# Design review: a minibinder for a Saccharopolyspora zinc-finger

The target was a zinc-finger protein from Saccharopolyspora.

Target sequence: MFGISSVGPVVYWRPHGGRRHALWPPELPRAGQTRETVCGGTITLADPSEVDWLDPTCEFCMAKARELRDARERGPE

Starting binder: SNMSDEEIIEEALDEVEKYADDPDKLAEALAKKFKKLGVKKKDVKKIMLKLAKKGGQYSPLPSADALLDAYEKQ

Backbone model:
Amino acid sequence: MFGISSVGPVVYWRPHGGRRHALWPPELPRAGQTRETVCGGTITLADPSEVDWLDPTCEFCMAKARELRDARERGPE
Amino acid sequence: SNMSDEEIIEEALDEVEKYADDPDKLAEALAKKFKKLGVKKKDVKKIMLKLAKKGGQYSPLPSADALLDAYEKQ
């Protein structure tokens, strides 16, 4: 996909409630799913509007996503 | 003759890949890239919307405000 990981992204991102949240495990998000964000919330996914993609990033999700990326690069146990 | 939006987005996706986990540095890199490619400040929101639809699920892209601030610093 990108050069971030040989198996795809560590997390997927979706705007919800005014911020973009990270979703783990990295399964492709689809409208109608209920997913847990890495910051501990539960969201029901929708098709985001065009402007929703401009929402700011949730800081807790970003910190957790970095941790998950570092863990994957070290190798799962 | 002029670079299409799609070609601009492909160049921007290279920056997204490089700085995917650092939105502040990505904002700086995208502003620099967009200026180099001739993207005017007034068109930034339009281009960012298209970029977000293609790459936003892979990266915590910078906000439009952060990108516009980076334009002022270039």

All structures and outcomes here were computed from models of the binding interface, and none was measured.

## The central loop and the approach from helix 1

Step 1 made the mutation P60R in the binder's central loop, and the result was expected to be a weaker binder than the starting design. Proline had rested against the target's W13, T57 and M62. With arginine, the binder could not be placed reliably, so no new contacts could be read. A long, charged side chain probably suited this largely nonpolar patch poorly.

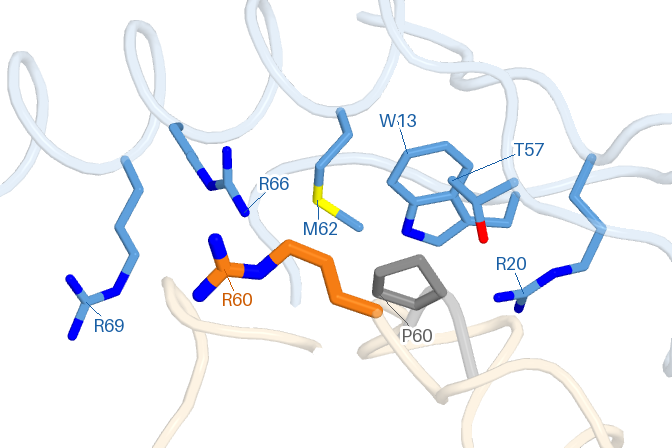
P60R near the target's W13, T57 and M62, with the old side chain in gray, the new one in orange and target residues in blue. Here and below, any dashes link polar atoms that lie close in one sampled model; a bond that most other predictions lack is treated as absent in the text.

Step 2, E17D in helix 1, left predicted binding about level. Glutamate had lain against the target's F2 and G3, whereas the shorter aspartate made no lasting contact, and the binder's A20 also left the target's I4. These contacts apparently contributed little. The starting design remained the incumbent.

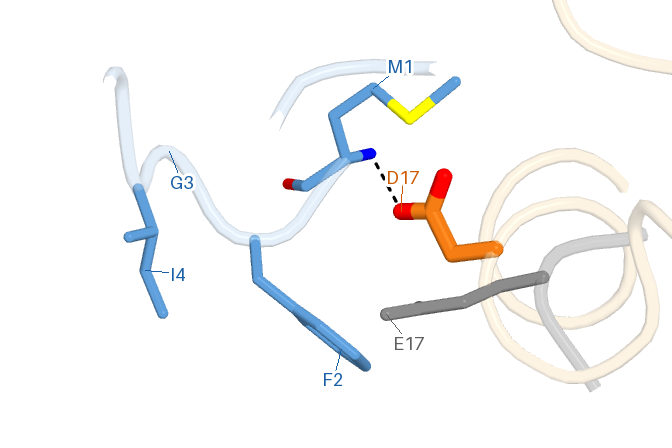
E17D beside the target's F2, G3 and I4.

With S59I in step 3, the design was expected to be a much stronger binder. Serine in this loop had only grazed the target's W13 and R20, and isoleucine grazed those and G3. Larger changes lay elsewhere: the binder's K45 met the target's L54, and the binder's A64 formed a backbone-to-backbone hydrogen bond with that same leucine. The binder's A20 and Y58 lost contact with the target's I4 and F2, respectively. The branched side chain may have restricted the loop and settled the binder differently. S59I was carried forward in the new incumbent.

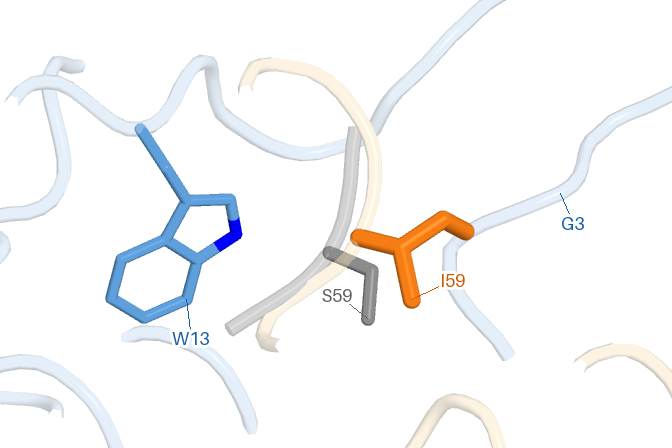
S59I with the target's G3 and W13.

Step 4 introduced D21N in the loop after helix 1, giving what was expected to be a weaker binder than the incumbent. Aspartate had touched the target's F2, hydrogen-bonded through backbone to R66 and formed a salt bridge with R69. Asparagine kept the R66 bond and hydrogen-bonded to R69, but lost the salt bridge and the F2 contact. The two side chains are nearly the same size, so the missing charge was the likely cause.

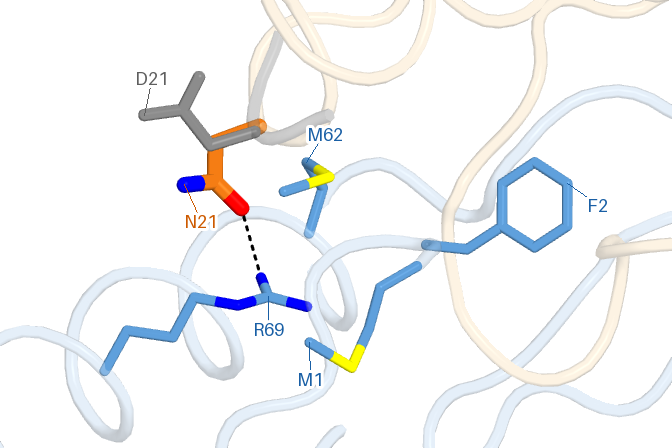
D21N with the target's F2, M62 and R69.

## Around the target's W13, R20 and R69

Step 5 tried L61I in the central loop, and a much weaker binder was predicted. Both residues made the backbone hydrogen bond to the target's R20, although the binder's K45 lost the target's L54. The contacts did little to explain so large a drop. Branching next to the backbone may have strained the loop.

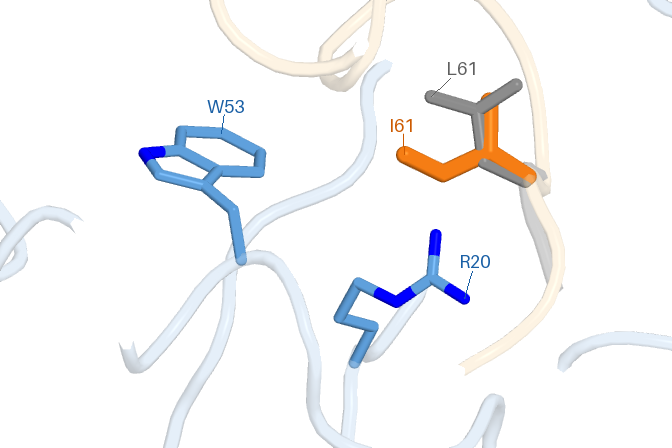
L61I near the target's R20 and W53.

G56S, near the end of helix 3 in step 6, was also expected to bind far more weakly. Glycine had sat just within reach of the target's W13 and W53, and the serine variant had no trustworthy bound arrangement. Even a small side chain may have crowded the site, or the backbone may have needed a conformation that favors glycine.

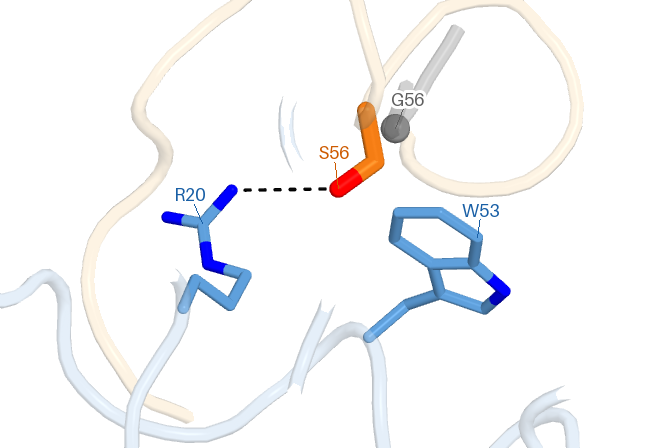
G56S near the target's R20 and W53.

In step 7, D21S yielded a design expected to be a weaker binder. Serine still touched the target's R69, but the salt bridge, the backbone bond to R66 and the F2 contact were gone. Two neutral replacements had now fallen short, supporting the inference that this position benefited from a negative charge facing arginine.

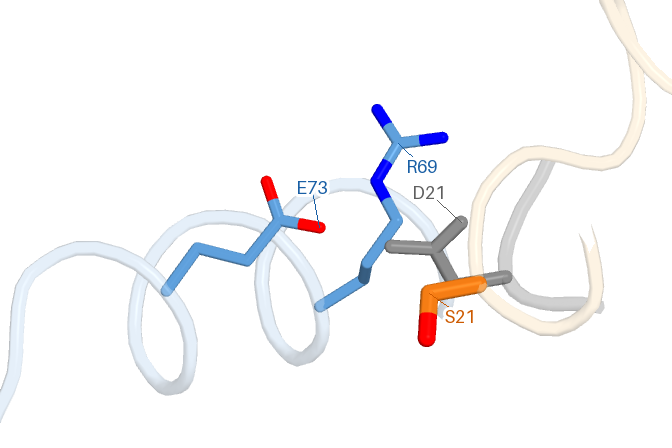
D21S near the target's R69 and E73, with the old binder laid onto the new pose.

Step 8 placed Q57P at the end of helix 3, and expected binding strength fell sharply. Glutamine had lain against the target's Y12 and W53 while its backbone hydrogen-bonded to that of W13. Proline kept the bond and the W53 contact but lost Y12. The binder's K45 also left the target's L54, and a new backbone bond from the binder's P62 to the target's R20 did not compensate. Lost aromatic packing and proline's distortion of a helix were both plausible causes.

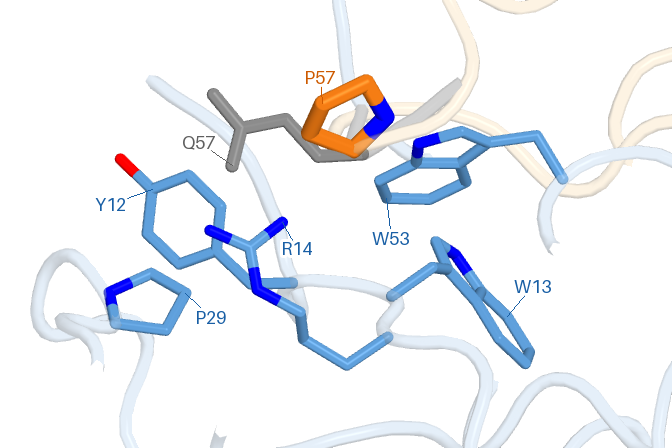
Q57P among the target's Y12, W13, R14 and W53.

## The margins of the interface

Step 9, A20V in the loop after helix 1, was expected to give a weaker binder. Alanine had merely brushed the target's F2, and valine made no persistent contact. So small a difference left the result unexplained, though a bulkier residue might have disturbed the loop carrying the binder's D21.

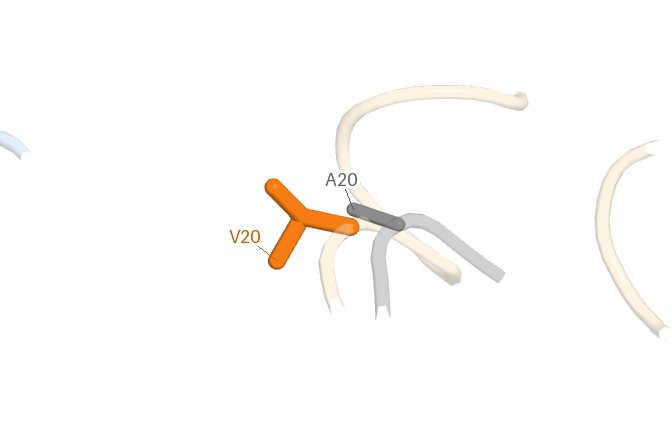
A20V, with no target residue close enough to be drawn.

After A64P in helix 4 at step 10, the expectation was a much weaker binder. Alanine had both touched the target's L54 and hydrogen-bonded to its backbone. Proline, which has no amide hydrogen to donate, kept only the packing. Elsewhere, the binder's D21 lost its salt bridge with the target's R69 and came near the like-charged D70, while the binder's A52 and Q57 left the target's W53 and Y12, respectively. Losing one backbone anchor appeared to have shifted the wider interface.

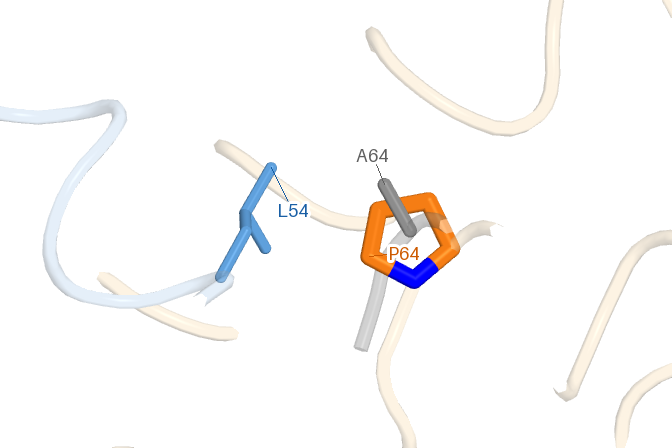
A64P against the target's L54.

## The central loop and helix 3

Step 11 tested P60M, which was expected to be a weaker binder than the incumbent. Proline had contacted the target's F2, W13 and M62. Methionine retained the latter two, and the binder's K45 lost the target's L54. Nonpolar character alone seemed insufficient, perhaps because proline's ring also held the loop in shape.

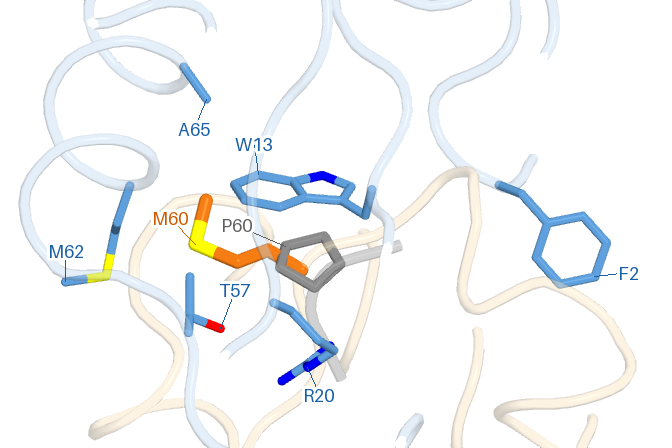
P60M near the target's F2, W13 and M62.

Y58E, in helix 3 at step 12, was expected to bind about as well as the incumbent and was not kept. Tyrosine had rested on the target's Y12, and glutamate reached both Y12 and P9. The aromatic ring appeared dispensable, possibly because glutamate's methylene groups supplied enough packing.

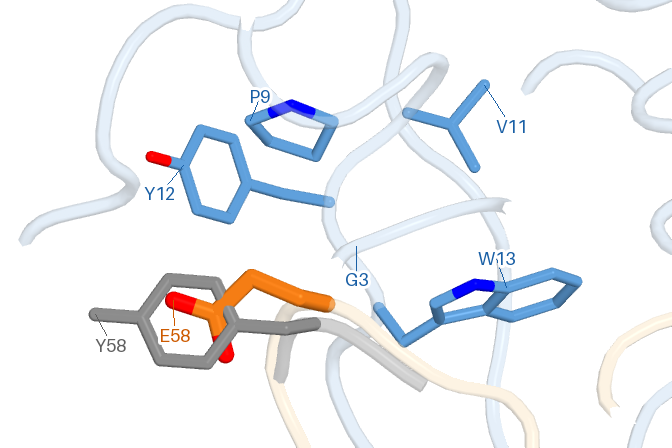
Y58E beside the target's P9, Y12 and W13.

Step 13 brought P60W and a prediction of a much weaker binder. In place of proline's fit against the target's F2, W13 and M62, there was no dependable model of the bound state. Like arginine and methionine, tryptophan was larger than proline and removed its backbone constraint, and either difference could have mattered.

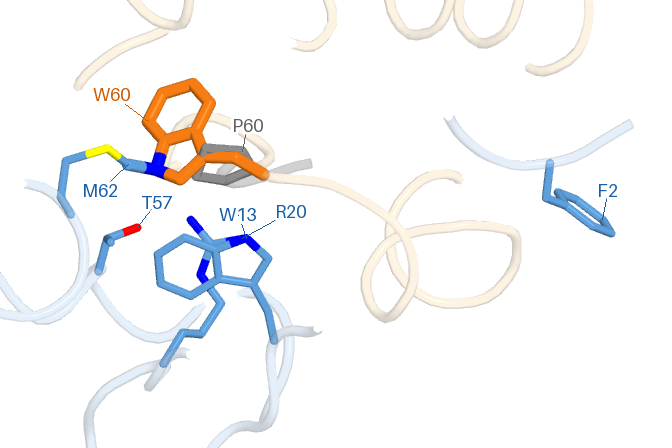
P60W near the target's F2, W13 and M62.

Step 14 put G55Y into helix 3, and this variant was expected to be a much stronger binder. Neither glycine nor tyrosine held a consistent contact with the target, so the contacts did not explain the gain. Replacing a flexible glycine may have steadied the helix. The binder's K45 left the target's L54 here too, suggesting that this contact was not the main reason for earlier outcomes. G55Y joined S59I in the new incumbent.

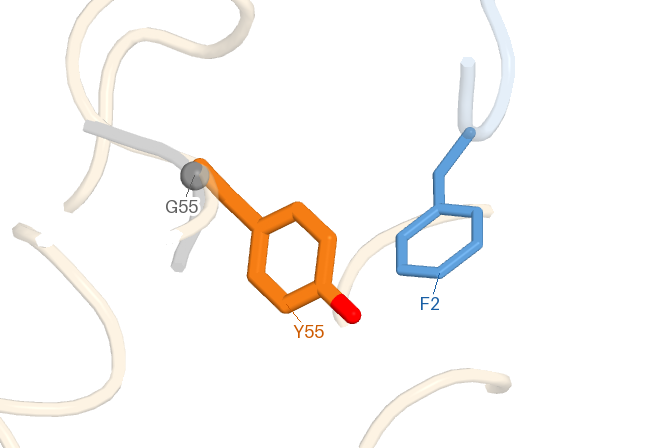
G55Y with the target's F2.

## Facing the target's F2 and M62

Step 15, L13E in helix 1, made no clear difference to expected binding, and the incumbent stayed. Leucine had touched the target's F2, while glutamate did not engage the target. Elsewhere, the binder's M48 gained contact with the target's L54. Either that offset the loss or, as E17D had hinted, packing on F2 was worth little.

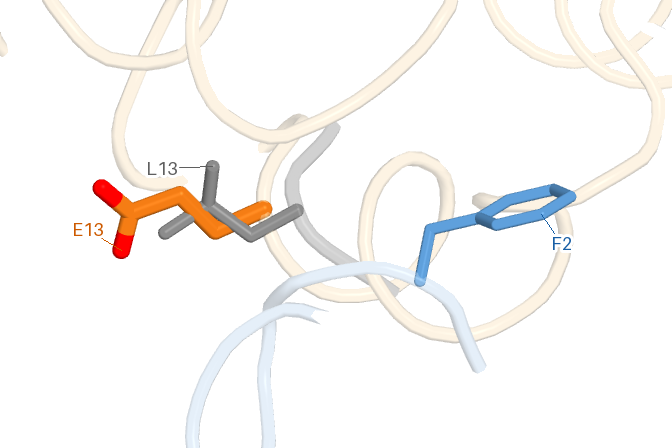
L13E near the target's F2.

A much weaker binder was expected from step 16, P23Y in helix 2. Proline had contacted the target's M62. Tyrosine extended to A65 and R66 as well, but the binder's D21 lost its backbone hydrogen bond to the target's R66. The large ring probably displaced the neighboring loop, costing more than the added packing returned.

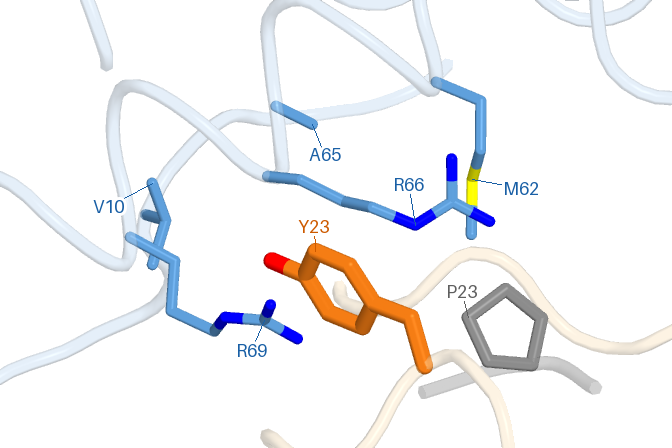
P23Y near the target's M62, A65 and R66, with the old binder laid onto the new pose.

Step 17 repeated P60M, now with G55Y present, and the design was expected to be a much weaker binder than the incumbent. Methionine kept proline's contacts with the target's W13 and M62 and added V10 and A65. The binder's V16 met the target's F2, and its D24 formed a salt bridge with the target's R66. However, the binder's D21 exchanged its R66 bond and R69 salt bridge for a backbone bond to the target's R69, and the binder's L61 lost its bond to the target's R20. The longer side chain apparently gained contacts by dislodging more valuable ones.

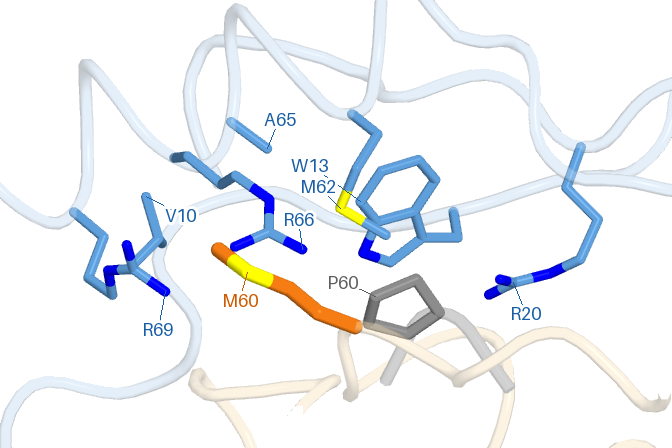
P60M among the target's V10, W13, M62 and A65.

## The resulting design and the target's preferences

The best design came from step 14 and carried S59I and G55Y. It was expected to be a much stronger binder than the start, and its interface was modelled with confidence.

Final binder: SNMSDEEIIEEALDEVEKYADDPDKLAEALAKKFKKLGVKKKDVKKIMLKLAKKYGQYIPLPSADALLDAYEKQ

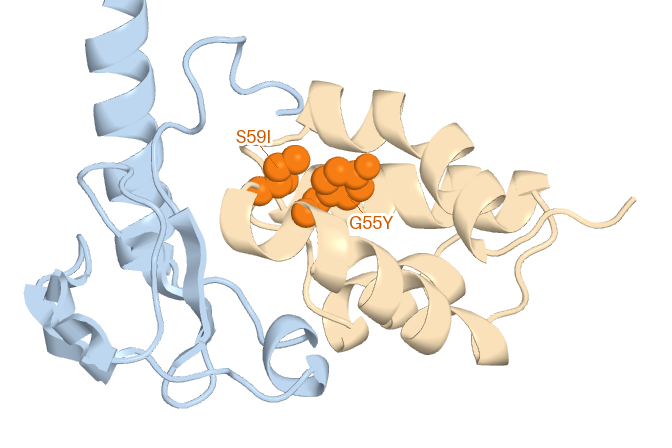
The whole final complex, with the target in pale blue, the binder in pale orange and the side chains that differ from the start as orange spheres.

The predictions favored an interface anchored by backbone hydrogen bonds from the binder's Q57, L61 and A64 to the target's W13, R20 and L54, respectively. They preferred glutamine to proline at 57, leucine to isoleucine at 61, and a residue with a free amide hydrogen at 64. Compact prolines at binder positions 23 and 60 suited the patch around the target's M62, and aspartate at 21 suited its R66 and R69. The binder's L49 and A52 also packed against the target's helix at E50, W53 and L54, but were never varied.

Isoleucine at binder position 59 and tyrosine at 55 gave the large predicted gains despite little or no direct contact, possibly by shaping the binding segment. Positions 13, 17 and 58 each tolerated the acidic replacement tried. The predictions argued against enlarging the binder's A20, P23, G56 or P60, neutralizing D21, or adding packing at the expense of the backbone hydrogen bonds.